A methionine at the very start of the target chain marks one end of this binding site, which runs along a β-strand and onto the neighbouring helix. The target was the probable transcription termination protein NusA from Halobacteria, possibly a single domain of it, and the binder was a 73-residue minibinder.

Target sequence: MTLRLTEEEMRYMSLFERMTDAVVRDCIEHDDTVVFVVDSGEMGKAIGKGGANIDRVRRSIDREVEVVEFSDDEAEFVANAFQPAAIEEVEVVDENGGKVAYVDVDDTDKGLAIGKEGENIAKAKELARRHYEFDDIVLS

Starting design: GKVKPKIDVNVKREEGKIVVDLNKIYLKKERKAALKMVPELVRIAIKTYEYLKKEGIEVNSENFQKEYEKRLQ

Structure prediction before any mutation:
Amino acid sequence: MTLRLTEEEMRYMSLFERMTDAVVRDCIEHDDTVVFVVDSGEMGKAIGKGGANIDRVRRSIDREVEVVEFSDDEAEFVANAFQPAAIEEVEVVDENGGKVAYVDVDDTDKGLAIGKEGENIAKAKELARRHYEFDDIVLS
Amino acid sequence: GKVKPKIDVNVKREEGKIVVDLNKIYLKKERKAALKMVPELVRIAIKTYEYLKKEGIEVNSENFQKEYEKRLQ
């Protein structure tokens, strides 16, 4: 596992932890959005009462901010990375020495899972690669 | 047994911006234990970066690795 951290991502994570007290694991910049990965069980701290913590982070960074909850179950983590789309099932398959997640999402949520211009699935693929070395995600 | 991580730090510049790679965070057989340490490893990287910047020390692989290892124990 290799974790690549830019100067800005490290600054964002430092600010995030100070403002929320949530334990952070990763930060990526994806288009106009800064995505934080928080440790399992830390979403309440990250969001804060009535969203107060995450709203403060958004104002301080002046960027769109998303938070993804880590899981030590790789299938669960893939599902978490697709929020707000509801994922029904994730099957992890080892194909030719590569690892692929087959993600079952209800047809009515497929648009949300893909996101505008594919931004959400691209985000999910990057997080899955960084934390669990997935080679691909396939929506079924 | 507690897993002692082996971290290989590489610092490079991309478009004038500093990038820190934390490599080999886990060995194949120790992945689950190493994943539990990721929050600590990240926090130490952030603290190392902040220390080097505050002290005016050049942020490069040699300096980062040295200060990172001190904080890792």
């Amino acid at each position: 596992m290799t974790l690549r951290l830019t100067e800005e991502e490290m600054r964002y994570m430092s600010l995030f932890e100070r403002m929320t007290d949530a334990v952070v694991r990763d930060c990526i910049e994806h288009d106009d959005t800064v995505v934080f990965v928080v440790d399992s069980g830390e979403m309440g701290k990250a969001i804060g009462k009535g969203g107060a913590n995450i709203d403060r982070v958004r104002r301080s960074i002046d960027r769109e901010v998303e938070v993804v909850e880590f899981s030590d179950d790789e299938a669960e983590f893939v599902a978490n990375a697709f929020q707000p789309a509801a994922i029904e099932e994730v099957e992890v398959v080892d194909e030719n020495g590569g690892k692929v997640a087959y993600v079952d999402v209800d047809d009515t949520d497929k648009g949300l899972a893909i996101g505008k211009e594919g931004e959400n699935i691209a985000k999910a693929k990057e997080l899955a690669r960084r934390h669990y070395e997935f080679d691909d995600i396939v929506l079924s | 047994g507690k897993v002692k991580p082996k971290i290989d730090v590489n610092v490079k510049r991309e478009e004038g911006k500093i990038v820190v790679d934390l490599n080999k965070i886990y060995l194949k057989k120790e992945r689950k234990a190493a994943l539990k340490m990721v929050p600590e490893l990240v926090r130490i990287a952030i603290k190392t970066y902040e220390y080097l910047k505050k002290e005016g020390i050049e942020v490069n692989s040699e300096n980062f690795q040295k200060e990172y290892e001190k904080r890792l124990q």

Every structure and binding outcome here was computed rather than measured. At the start, the binder's second strand (I18 to I25) paired through backbone hydrogen bonds with target M1, L3, L5 and E7. The binder's first helix lay across target M10, M13 and S14 and reached target V23, R25 and Y132. Each mutant was made from the best design so far and compared with it, and its substitutions were kept only if predicted binding improved.

## Mutant 1

I25→F with R31→K was predicted to leave binding essentially unchanged, so neither was kept. At the end of the binder's second strand, I25 had made a backbone hydrogen bond to target M1 and packed against target M1 and L3, whereas F25 held no steady contact. In the helix, K31 no longer sat near the like-charged target K99. The two changes may have offset each other, or both may have mattered little.

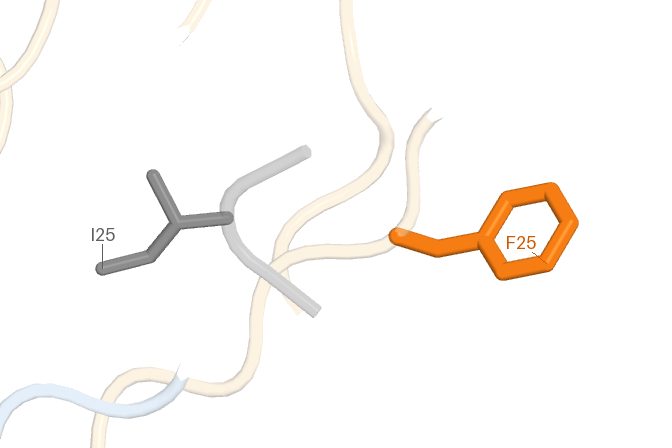
I25→F, with the old binder laid onto the new pose, the old side chain gray and the new one orange; target residues, blue in these close-ups, are too distant to appear. Dashes in these pictures mark polar contacts in a single prediction; the text follows the consensus of the predictions, so the two can differ.

## Mutant 2

Together, V19→K and D21→N were predicted to diminish binding. Binder V19 had packed against target R4. Lysine reached target T6 but put a positive charge beside that arginine, while N21 packed on it without aspartate's negative charge. A poorer charge match around target R4 may have contributed.

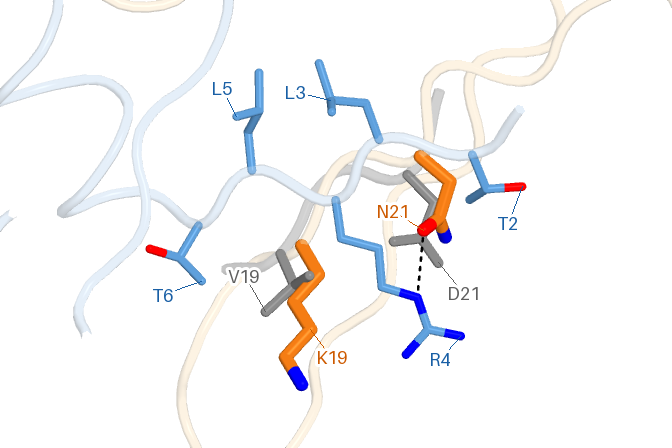
V19→K and D21→N beside target T2 to T6.

## Mutant 3

The combination of I18→F, V19→Y and R43→I was predicted to diminish binding sharply. Binder F18 packed on target E7 and M10 but lost the backbone hydrogen bonds that I18 had made to E7, and Y19 spread from target R4 onto T6. In the helix, I43 could not keep the salt bridge to target E17. The added aromatic packing apparently did not make up for looser strand pairing.

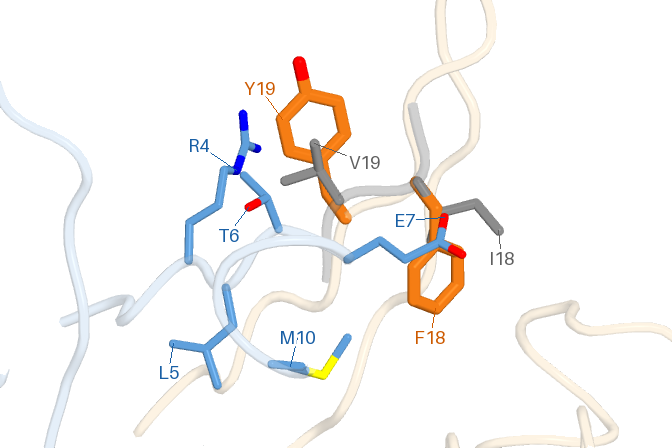
I18→F and V19→Y with target R4 to E7 and M10.

## Mutant 4

I18→L, L35→I and P39→M were jointly predicted to diminish binding. Binder L18 stayed paired with target E7, though with reduced hydrogen bonding. In the helix, I35 added packing on target F70 but lost the backbone hydrogen bond to target R25, and M39 touched R25 alone where proline had also covered target V23. This end of the helix may have been seated less well.

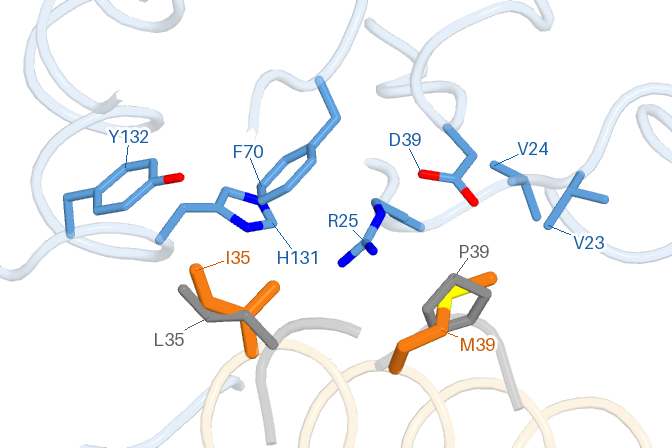
P39→M and L35→I near target V23, R25, F70 and Y132.

## Mutant 5

Introducing V19→S and L22→V was predicted to diminish binding. Binder S19 still touched target R4 and added T6, and V22 kept the backbone pairing with target L3, so the local contacts did not explain the result. Farther away, binder I46 lost its packing on target M10.

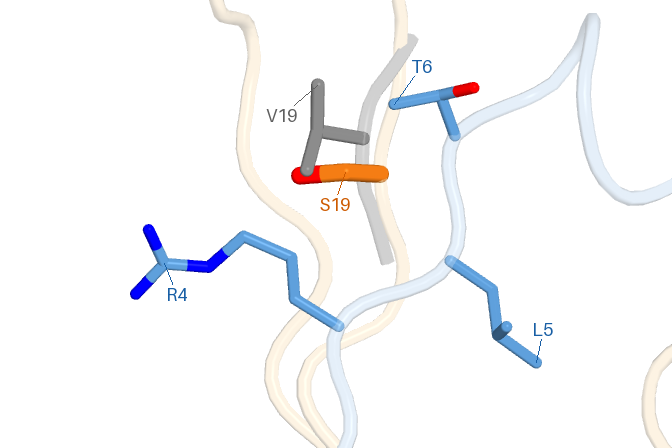
V19→S alongside target R4, L5 and T6.

## Mutant 6

The mutant carrying E14→D, V20→R and A45→V was predicted to diminish binding. The shorter D14, on the binder's first strand, lost the salt bridge to target R4. Binder V20 had paired with target L5 and packed on M10, and arginine did neither, although V45 in the helix now reached target M10. The binder shifted, and its I18 came unpaired from target E7. A long, charged side chain probably suited the nonpolar setting of position 20 poorly.

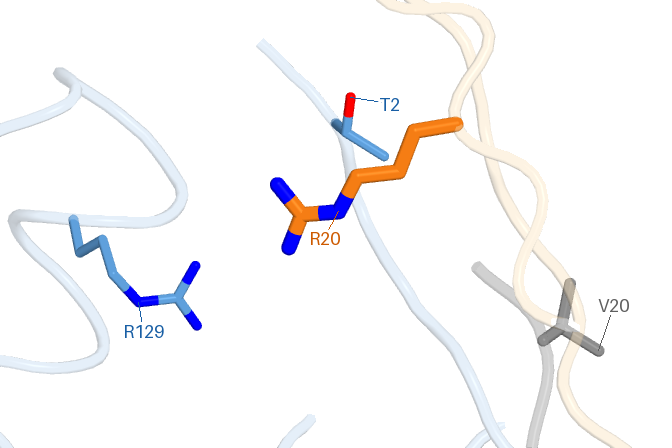
V20→R with target T2 and R129, the old binder laid onto the new pose.

## Mutant 7

V20→T, Y26→F and I46→L were together predicted to diminish binding. Binder T20 kept the backbone bond to target L5 but no longer packed on M10, again suggesting that this position preferred a nonpolar residue. In the binder's loop, F26 only grazed target M1, on which tyrosine had rested. L46 retained target M10 and M13 but left S14.

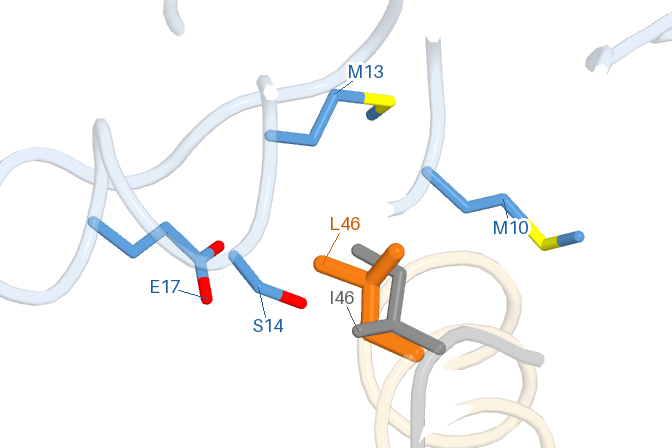
I46→L facing target M10, M13, S14 and E17.

## Mutant 8

With V42→K, I46→V and E50→Y, all in the binder's first helix, predicted binding stayed about level, and none was kept. K42 extended its packing from target M13 to L3 and L5 and formed a salt bridge with target D26, but it also approached the positive target R130. V46 preserved the isoleucine's contacts. Y50 traded a hydrogen bond to target S14 and a salt bridge to R18 for packing on target M10 and S14. Gains and losses may have cancelled.

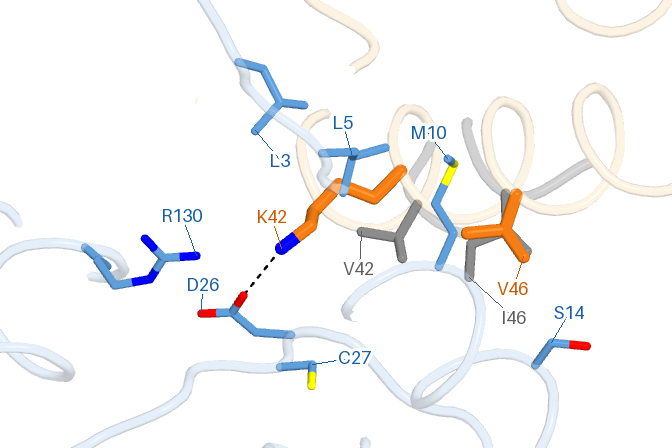
V42→K and I46→V among target L3, L5, M10, S14, D26 and R130.

## Mutant 9

V9→I, D21→E and R31→K were predicted to boost binding, and this mutant became the best design so far. Binder D21 had only brushed the target strand, whereas the longer E21 packed against target R4, plausibly a good partner for an acidic side chain. Position 9 remained off the interface, and K31 stayed near target K99. Binder K12 left the like-charged target R4, and binder R43 lost its salt bridge to target E17. No single substitution could be credited.

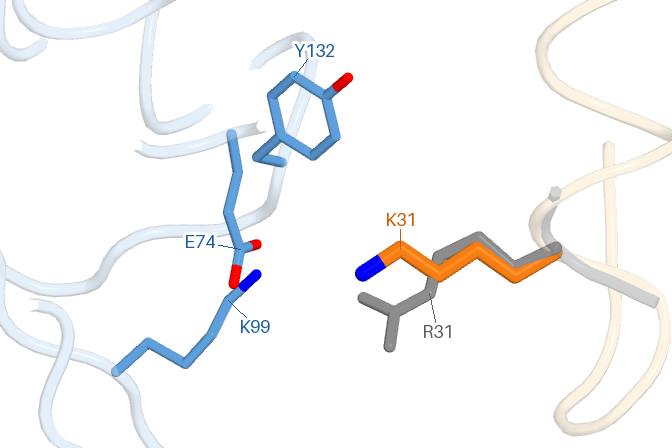
R31→K near target E74, K99 and Y132.

## Mutant 10

Combining I18→K, P39→M and I46→A was predicted to diminish binding greatly. Binder K18 kept its pairing with target E7. M39 abandoned the proline's partners, target V23 and R25, for D26 and H131, and binder L35 lost its backbone bond to target R25. A46 still touched target M10 and M13, but with much less side chain to bury. A poorer fit along the helix was a plausible cause.

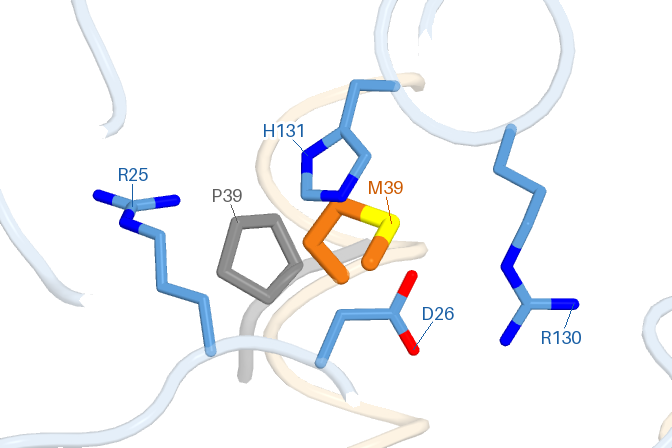
P39→M with target R25, D26, R130 and H131, the old binder laid onto the new pose.

## Mutant 11

V19→F, Y26→L and L35→T were likewise predicted to diminish binding sharply. Binder F19 packed on target R4 and T6, while L26 lost the tyrosine's contact with target M1. T35 kept the backbone bond to target R25 but exchanged packing on target Y132 for F70. The losses at target M1 and Y132 may have contributed, although their shares could not be separated.

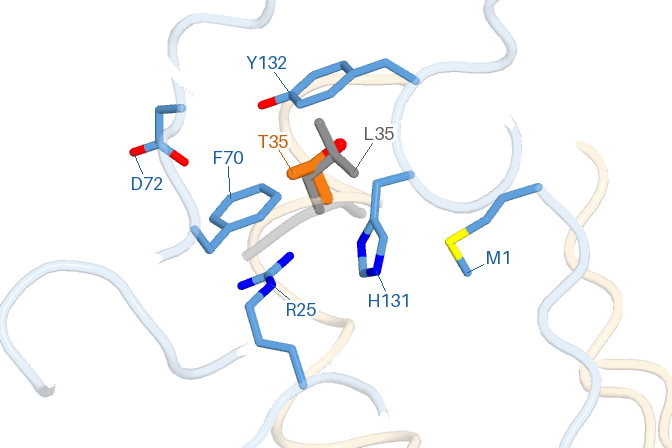
L35→T near target M1, R25, F70 and Y132.

## Mutant 12

The set I25→W, K31→I and Y49→M was predicted to diminish binding. Neither W25 nor I31 of the binder held a steady contact, so the former's link to target M1 and the latter's proximity to target K99 both disappeared. M49 still packed on target E7 and M10, but without a hydroxyl it lost the hydrogen bond to E7. A new salt bridge from binder K53 to target E7 apparently did not compensate.

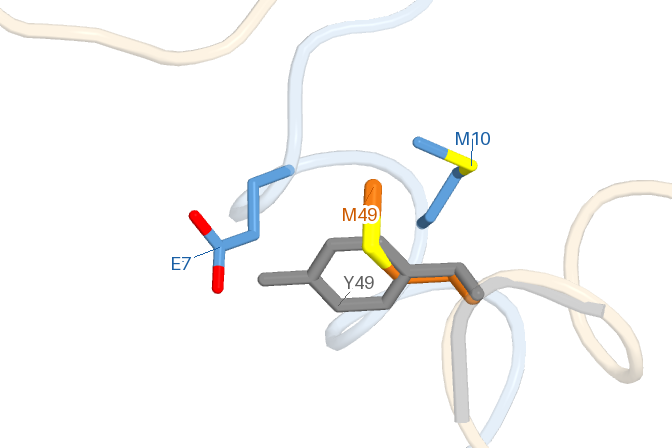
Y49→M beside target E7 and M10.

## Mutant 13

Pairing K17→P with E50→G was predicted to diminish binding substantially. Binder K17 had only skimmed target E7, and proline made no steady contact. Glycine removed the hydrogen bond from binder position 50 to target S14, but mutant 8 had tolerated that loss with tyrosine packing in its place. The cost may instead have come from leaving the spot empty, or from putting proline in a strand and glycine in a helix, which both tend to destabilize.

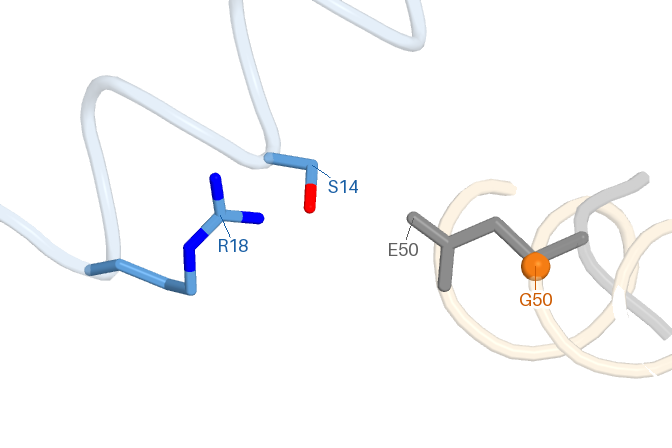
E50→G opposite target S14 and R18.

## Mutant 14

I25→T with F64→L was predicted to boost binding, giving a new best design so far. Binder T25 gave up the isoleucine's backbone bond and packing with target M1, and position 64, in the second helix, touched the target neither before nor after. Binder K24 gained packing on target M1, E21 on target T2 and V42 on target L3, while other contacts lapsed. The benefit was probably indirect, and the contacts did not clearly account for it.

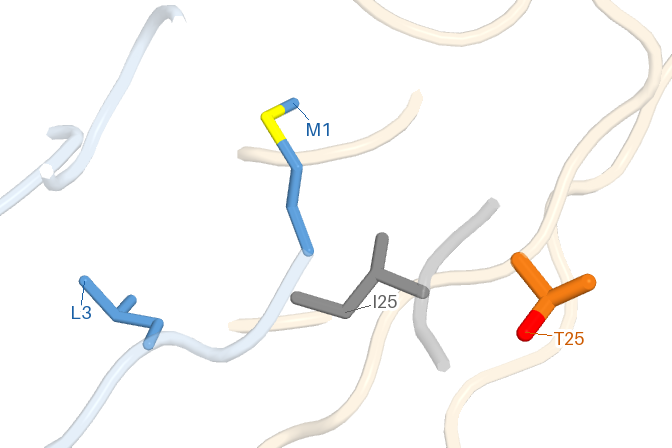
I25→T near target M1 and L3.

## Mutant 15

Adding P5→V, K24→I and L41→I was predicted to boost binding further, and this mutant became the best design so far. Binder I24 kept the lysine's backbone bond and packing with target M1, now offering a fully nonpolar, strand-favoring side chain. Positions 5 and 41 stayed off the interface and could have acted through the fold. Hydrogen bonds returned between binder I18 and target E7 and between binder N23 and target T2, suggesting a better-aligned strand.

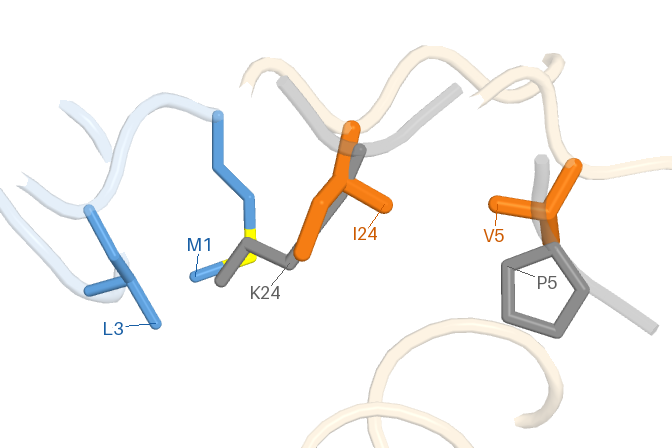
K24→I and P5→V, shown with target M1 and L3.

## Mutant 16

I18→H, V38→F and V42→W were predicted to diminish binding severely. Binder H18 kept the isoleucine's contacts with target E7 and added a hydrogen bond. F38 extended from target M1 to L3, while W42 left target M13 for L3, L5 and the backbone of R25. Binder I24 lost its packing on target M1. Despite the new contacts, large rings on adjacent helical turns may have crowded the interface.

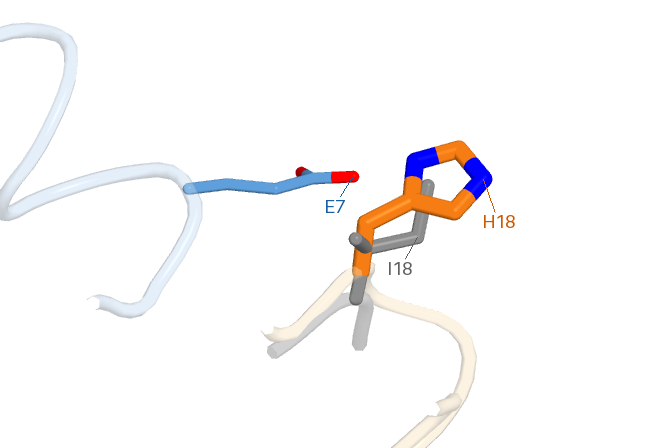
I18→H next to target E7.

## Mutant 17

Together, I18→K, I46→K and K53→H were predicted to diminish binding. Binder K18 lost its backbone bonds to target E7, and H53 lost the lysine's salt bridge to the same residue. K46 gained a salt bridge to target E17 but brought a charge close to target M10 and M13, where isoleucine had packed. A looser hold on target E7 was one likely contributor.

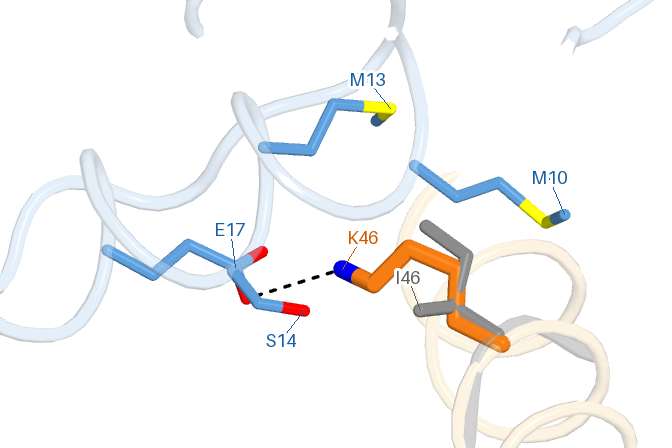
I46→K against target M10, M13, S14 and E17.

## The final design and what the target favors

Mutant 15 was the best design overall, with a confidently modelled interface and far better predicted binding than the start. It carried P5→V, V9→I, D21→E, K24→I, I25→T, R31→K, L41→I and F64→L.

Final design: GKVKVKIDINVKREEGKIVVELNITYLKKEKKAALKMVPEIVRIAIKTYEYLKKEGIEVNSENLQKEYEKRLQ

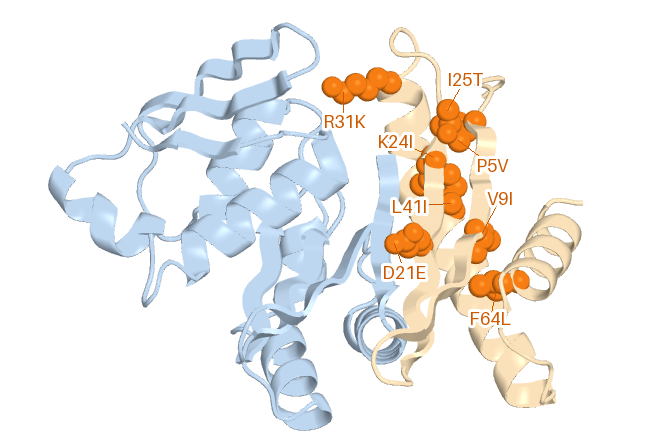
The final complex, with the target pale blue, the binder pale orange and the side chains that differ from the start as orange spheres.

Because substitutions always came in groups, preferences at single positions remained inferences. The predictions favored a binder strand paired through positions 18, 20, 22 and 24 with target E7, L5, L3 and M1, with branched nonpolar side chains at those positions. Around target R4, they favored valine at binder position 19 and glutamate at 14 and 21. Every mutant that replaced binder I18, V19, V20 or Y26 had weaker predicted binding, whereas the contacts of I25 were dispensable.

Along the binder's helix, the predictions favored L35 against target F70 and Y132, compact V38 and P39 against target M1, V23 and R25, and moderately sized V42 and I46 over the target's M10 and M13 patch. Polar partners completed the interface, with binder Y49 and K53 at target E7, E50 at target S14 and K31 at target E74. The changes to avoid, on these predictions, were a positive charge at binder position 19, a polar residue at 20, methionine at 39, bulky rings at both 38 and 42, and proline or glycine within the contacting strand and helix at 17 and 50.